# Minibinder substitutions against a Saccharophagus degradans isomerase

The target was 1-(5-phosphoribosyl)-5-[(5-phosphoribosylamino)methylideneamino] imidazole-4-carboxamide isomerase from Saccharophagus degradans.

Target sequence: MIVIPAIDLKDGACVRLRQGLMEDSTVFSDDPAAMARKWVEQGAKRLHLVDLNGAFAGEPVNGEVVKAIAKAYPNLPIQIGGGIRSLETIKHYLDAGVTYVIIGTKAVKEPEFVKQACDAFPGHIIVGLDAKDGYVATDGWAEVSTVKATDLAKQFAADGVSEIVYTDIARDGMMQGVNIEATVEMARAGNIPIIASGGITNMDDIKGLMAVAHEGITGAITGRAIYEGSLDLAEAQAYCDAQ

Starting binder sequence: MKTFEEFQREFLEERAAYFLAEYEGRDASGPRARWLAAYEALEELSEDERDRIYEAARYTPLGRRIY

Every structure described here was a computed model, and every binding outcome was predicted from such models rather than measured.

## Round 1

The binder received W to L at position 35 and D to K at position 48. W35 had rested against target W141 and A142, and D48 had formed a salt bridge with target R85.

Predicted affinity was far lower than for the starting design, which remained the baseline. No reliable binding geometry emerged. Placing lysine opposite an arginine may have turned attraction into repulsion, although the two substitutions were not tested separately.

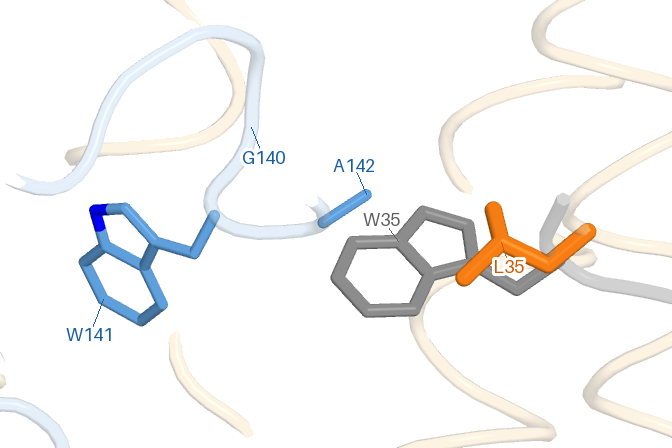
W to L at position 35, with the old side chain gray, the new one orange, and target G140, W141 and A142 blue. The close-ups each come from a single predicted structure, whose polar contacts are dashed; some don't hold up in repeat predictions, and the text doesn't count them.

## Round 2

This round combined Y to V at position 23, A to M at position 56 and R to K at position 65. The original residues had touched target M174, F56 and R224, respectively.

The variant ranked about level with the baseline and was not kept. In a shifted pose, V23 still met target M174, M56 reached target L52, and K65 paired with target D8. Contacts lost by binder L12 and E13 may have offset the new salt bridge.

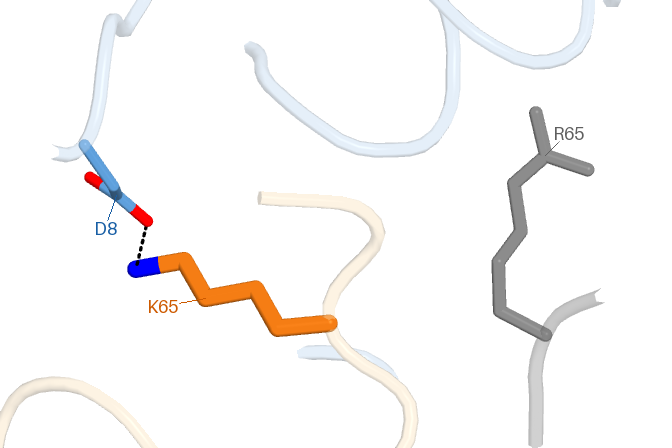
R to K at position 65 near target D8, with the old binder overlaid on the new pose.

## Round 3

The substitutions were Y to M at position 39 and P to Y at position 61. Y39 had hydrogen-bonded to target D139 and E143 and touched A142, while P61 had only grazed target D172.

The pair was predicted to be harmless, and the baseline stood. M39 kept only the contact with target A142, whereas Y61 lay against target R16, Q19 and R224, hydrogen-bonding to the last. Either the bonds from Y39 mattered little or the new loop contacts compensated.

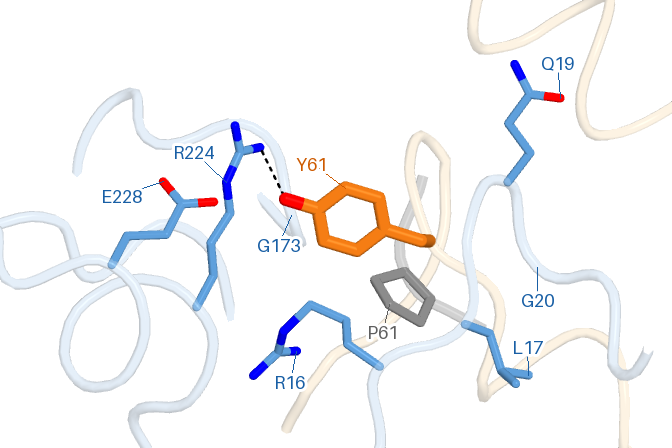
P to Y at position 61, with target residues including R16, Q19 and R224.

## Round 4

Y to K at position 23 came with Y to E at position 39 and Y to H at position 54. On the target, Y23 had contacted M174, Y39 had met D139, A142 and E143, and Y54 had covered D139 and G140.

The result was a predicted loss. The pose moved, and although H54 gained a hydrogen bond to target K109, K23 sat near target R18 and R224, and E39 beside target D139. Repulsion between like charges was a plausible cause.

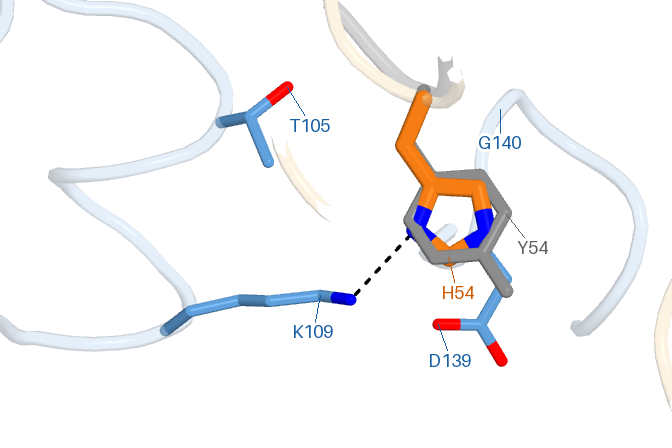
Y to H at position 54, with target T105, K109, D139 and G140.

## Round 5

The binder took W to V at position 35 and Y to M at position 67. W35 had leaned on target W141 and A142, and Y67 had brushed target R16.

Predicted affinity was essentially unchanged, and neither substitution was adopted. The binder repositioned, with neither new residue holding a steady target contact. The tryptophan thus appeared dispensable, which cast more suspicion on the charge reversal in round 1.

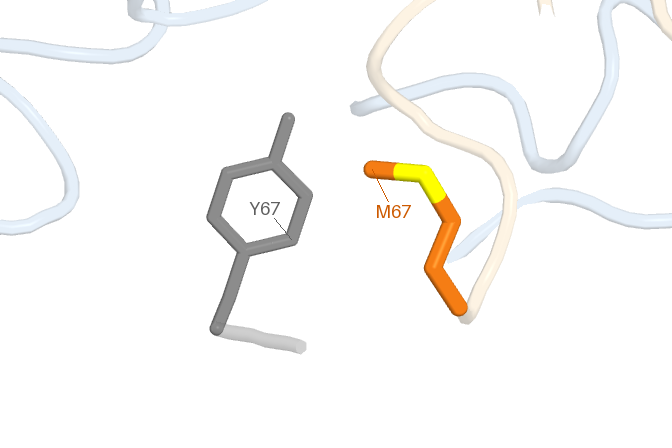
Y to M at position 67, with the old binder overlaid and no target residue near enough to draw.

## Round 6

Two aromatics were replaced: F to K at position 11 and Y to N at position 54. F11 had sat against target G140 and A142, and Y54 against target D139 and G140.

This design ranked far worse than the baseline and could not be placed on the target with confidence. Glycine leaves backbone exposed for flat rings to cover, so losing both rings around target G140 probably removed important packing.

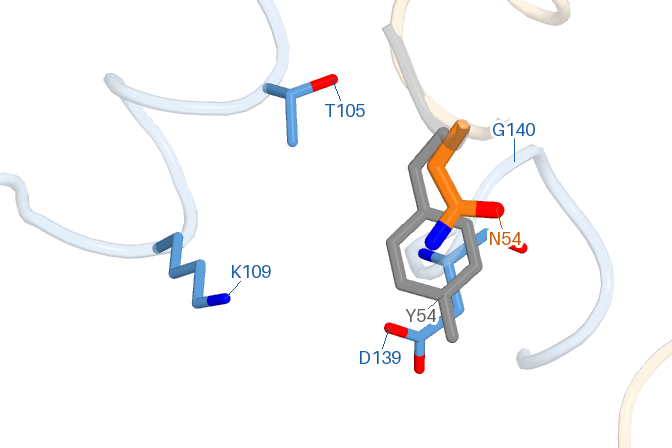
Y to N at position 54, with target T105, K109, D139 and G140.

## Round 7

A to T at position 57 was paired with R to N at position 65. A57 had touched target G140, and R65 had lain against the similarly charged target R224.

Together they were expected to hurt. T57 retained its contact, and N65 hydrogen-bonded to target T201. The branched threonine may have disturbed nearby packing, since binder F11 lost target A142 and binder Y54 lost target G140.

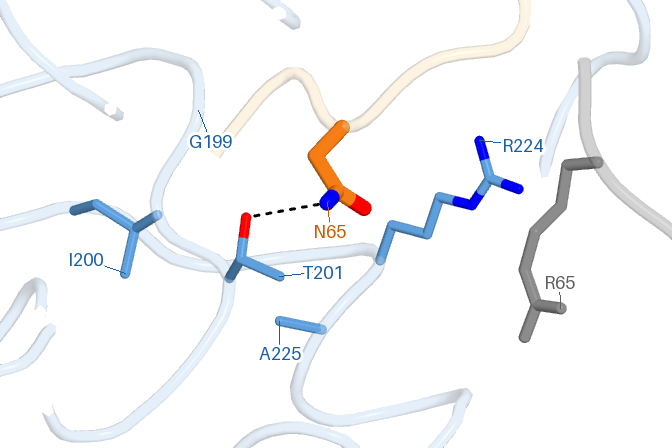
R to N at position 65 near target G199, T201 and R224, with the old binder overlaid.

## Round 8

The substitutions were R to F at position 58 and G to A at position 63. R58 had contacted target G104 and formed a salt bridge with target D130. G63 had skimmed target Q19 and G173.

Predicted affinity was higher, and this design became the baseline. F58 fitted against target G104, T105, G128 and D130, and the A63 backbone hydrogen-bonded to target R224. Binder E47 also gained a salt bridge with target K109. The glycine-rich patch may have suited a flat ring better than a flexible, charged chain, though A63 could have shared the credit.

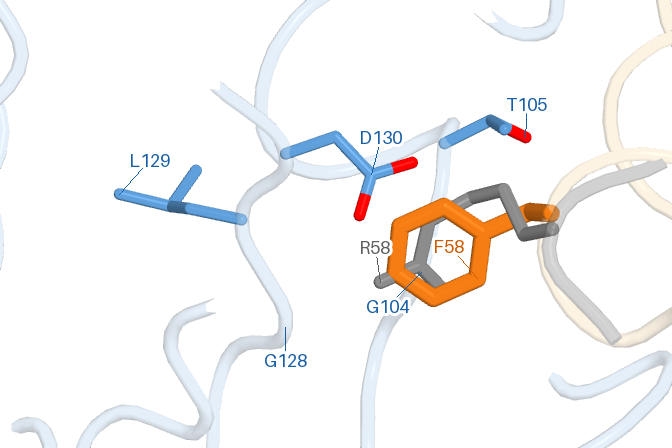
R to F at position 58, with target G104, T105, G128, L129 and D130.

## Round 9

This round introduced Q to F at position 8, F to Y at position 11 and Y to R at position 67. Q8 had touched target F56, F11 had touched target A142, and Y67 had hydrogen-bonded to target H48.

A slight predicted loss followed. F8 met target M22 and F56, Y11 bonded to the backbone of target D139 and G140, and R67 engaged target D130 and T167. The accompanying pose shift cost binder L12 and A16 contacts, perhaps outweighing these additions.

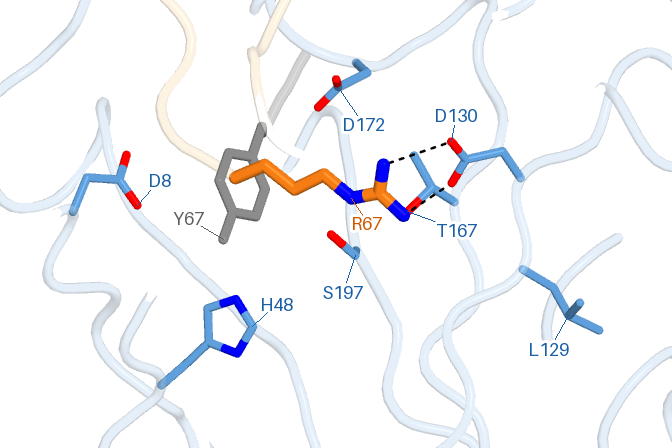
Y to R at position 67, with target residues including H48, D130 and T167.

## Round 10

The binder received Q to L at position 8, E to H at position 55 and R to Y at position 64. Q8 had contacted target F56, E55 had hydrogen-bonded to target G83 and T105, and R64 had been near target R224.

The combination was predicted to be very harmful. In an altered pose, L8 hardly reached target F56 and Y64 met target Q19. H55 kept the bond to target G83 but lost those to T105. Histidine probably could not replace a carboxylate that accepted bonds from both backbone and side chain, although its effect was not isolated.

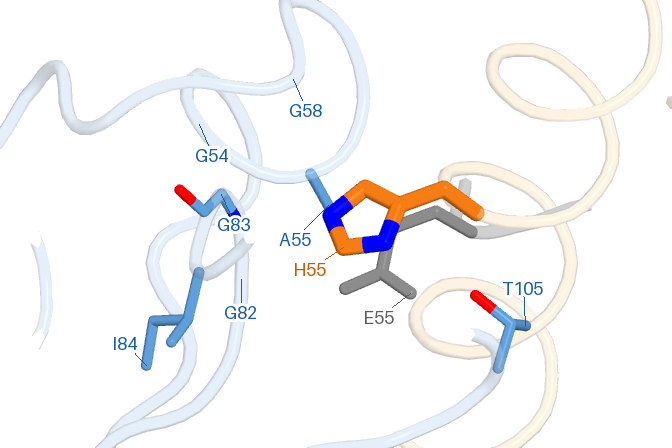
E to H at position 55, with target residues including A55, G83 and T105.

## Round 11

L to F at position 12 joined Y to H at position 54 and T to E at position 60. The old side chains had rested on target F56, D139 and G20, respectively.

The variant ranked worse. All three contacts survived, and F12 additionally reached target G20 and L21, so the local contacts did not explain the result. Elsewhere, binder R15 and E47 lost some packing.

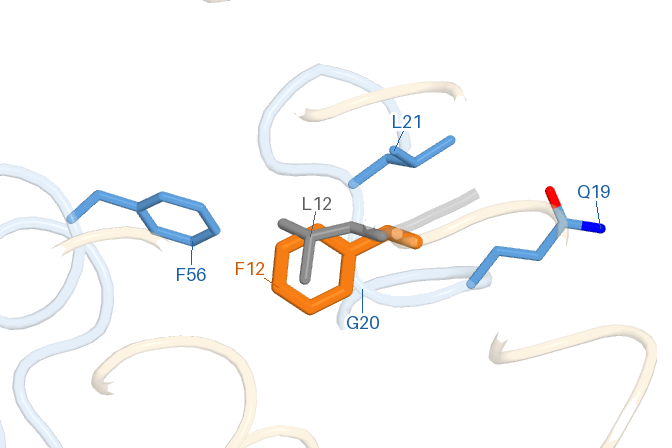
L to F at position 12, with target Q19, G20, L21 and F56.

## Round 12

The substitutions were F to R at position 58, R to S at position 65 and I to F at position 66. F58 had covered target G104, T105, G128 and D130. R65 had shared a backbone hydrogen bond with target G199, which I66 had lightly touched.

Predicted affinity was lower. R58 recovered its salt bridge with target D130 but packed only against G104. S65 bonded to target R16, and F66 spread across a patch including target T167, D172 and G198. A loss despite that added packing supported a preference for phenylalanine at 58, without proving it.

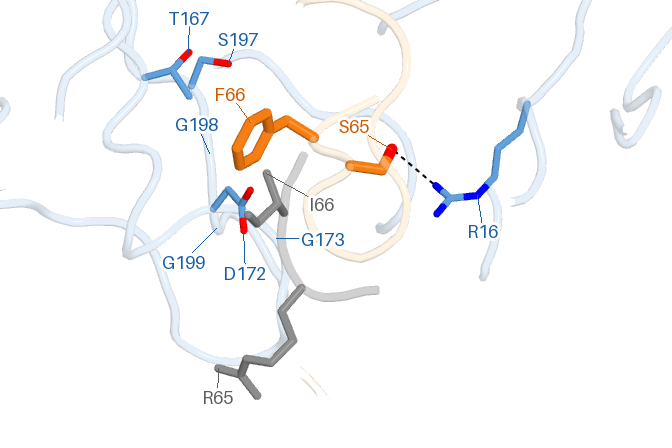
I to F at position 66 and R to S at position 65 near target R16, T167, D172 and G198, with the old binder overlaid.

## Round 13

This round made F to Y at position 19, Y to R at position 23 and I to A at position 66. On the target, F19 had contacted W141 and M174, Y23 had met M175, and I66 had grazed G199.

There was no clear predicted gain or loss, so the baseline stayed. Y19 held on to target W141, R23 touched target M174 near the positive R224, and A66 settled against target G223 and R224. These positions seemed fairly tolerant, at least with a ring retained at 19.

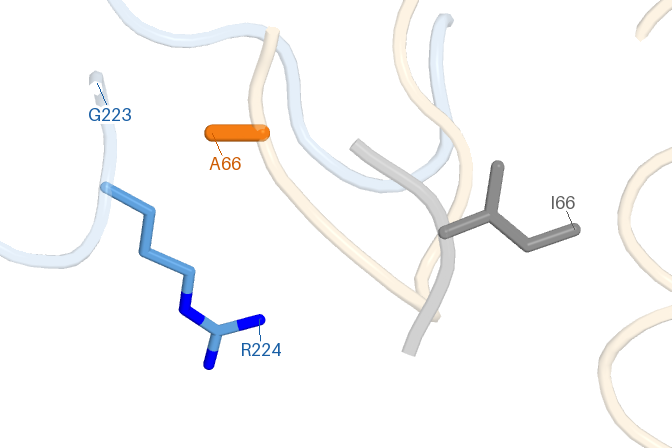
I to A at position 66 near target G223 and R224, with the old binder overlaid.

## Round 14

Y to E at position 39 was combined with I to G at position 66. Y39 had hydrogen-bonded to target D139 and E143, while I66 had made only glancing contact with target G199.

The pair was expected to hurt. G66 gained a backbone bond to target G199 as binder R65 lost its own, and E39 sat close to both target carboxylates. Because methionine at 39 had been tolerated and glutamate had now appeared in two losses, repulsion was a likelier cause than the missing ring.

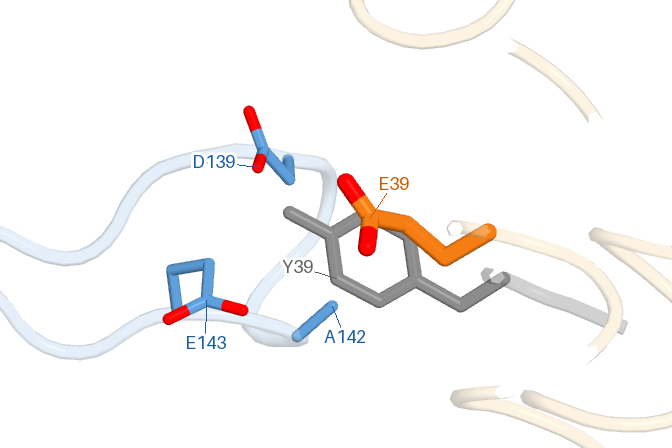
Y to E at position 39, with target D139, A142 and E143.

## Round 15

The binder took E to R at position 43 and R to Y at position 65. E43 had lacked any lasting target contact, and the R65 backbone had bonded to target G199.

The design ranked slightly better and became the baseline. R43 also made no steady contact, while Y65 lay against target R224 and hydrogen-bonded to it through the binder backbone. An uncharged ring may have been a better neighbor for that arginine, though an indirect effect of R43 remained possible.

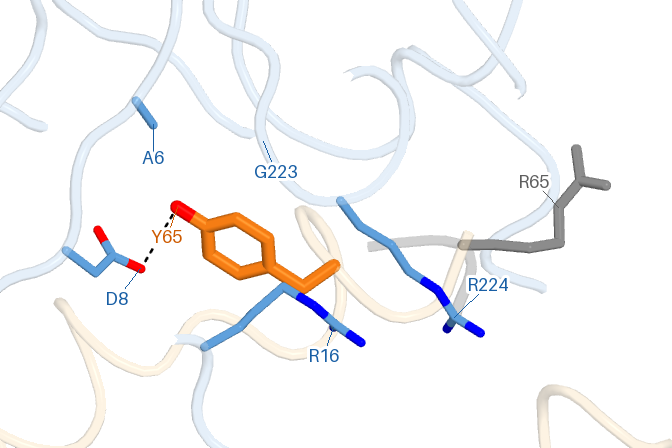
R to Y at position 65 near target D8, R16, G223 and R224, with the old binder overlaid.

## Round 16

Y to Q at position 23 accompanied Y to R at position 67. In the baseline, Y23 had no stable partner, and Y67 had only brushed target G199 and R224.

These substitutions were predicted to be harmful. Q23 hydrogen-bonded to target M175 and Q176, and R67 made a salt bridge with target D8 and backbone bonds with target G223 and R224. However, the binder shifted and lost packing on target Q19, G20 and L21. New polar bonds, which must displace water, may not have repaid that loss.

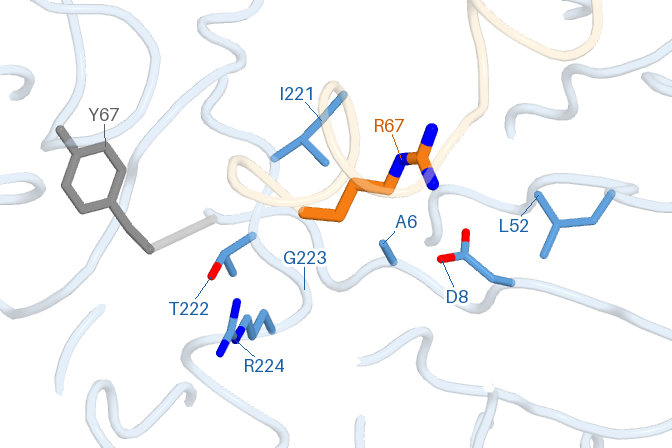
Y to R at position 67 near target D8, G223 and R224, with the old binder overlaid.

## Round 17

The substitutions were F to P at position 4, T to E at position 60 and Y to R at position 67. F4 had held no steady contact, T60 had rested on target L17, G20 and F56, and Y67 had skimmed target G199 and R224.

The outcome was a slight predicted gain, and all three were kept. P4 had no stable partner, E60 only grazed target L52, and R67 lightly touched target T167, G198, G199 and R224. The pose shifted, bringing binder F11, Y23 and R52 against target G140, M175 and F56, respectively. Since E60 and R67 had each appeared in predicted losses, the benefit may have come from P4 or from the combination.

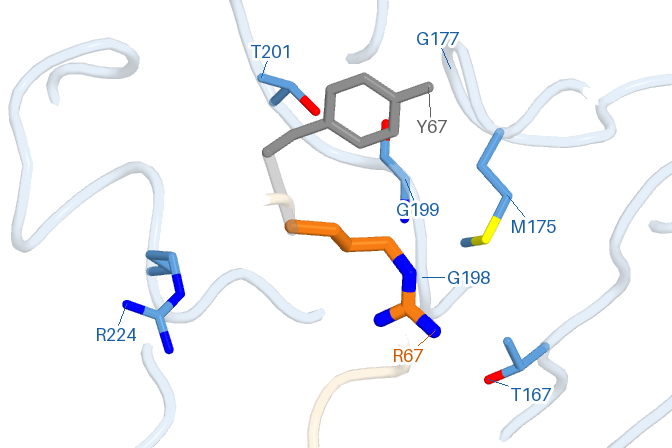
Y to R at position 67, with target residues including T167, G198, G199 and R224.

## The resulting design

The round 17 design was the best overall and ranked far better than the start. It carried F58 and A63 from round 8, R43 and Y65 from round 15, and P4, E60 and R67 from round 17.

Final binder sequence: MKTPEEFQREFLEERAAYFLAEYEGRDASGPRARWLAAYEALRELSEDERDRIYEAAFYEPLARYIR

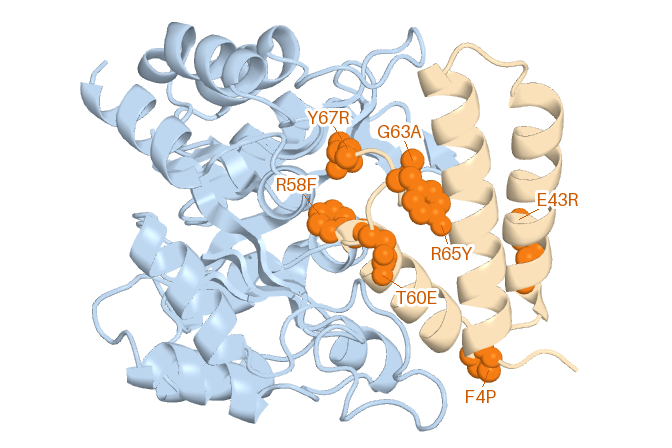
The final complex, with the target pale blue, the binder pale orange and side chains that differ from the start as orange spheres.

## What the predictions favored

Much of the modeled interface lay on the binder's third helix. The predictions favored phenylalanine at 58 against the target patch around G104 and G128, glutamate at 55 to bond with target G83 and T105, and an acid at 48 facing target R85. Binder Y59 covered target V50, G81 and G82, and binder E47 and D51 paired with target K109, but those three were never varied.

Along the target stretch from D139 to E143, the better designs kept aromatics at binder positions 11, 19 and 54 and an uncharged residue at 39, while W35 appeared replaceable. Near target R224, alanine at 63 and tyrosine at 65 accompanied predicted gains. All these preferences were inferred from grouped substitutions.

The predictions disfavored designs with glutamate at 39, lysine at 48, histidine at 55, or polar replacements for the rings at 11 and 54. Extra contacts from the binder's tail were no dependable route to higher predicted affinity, especially when packing elsewhere was lost.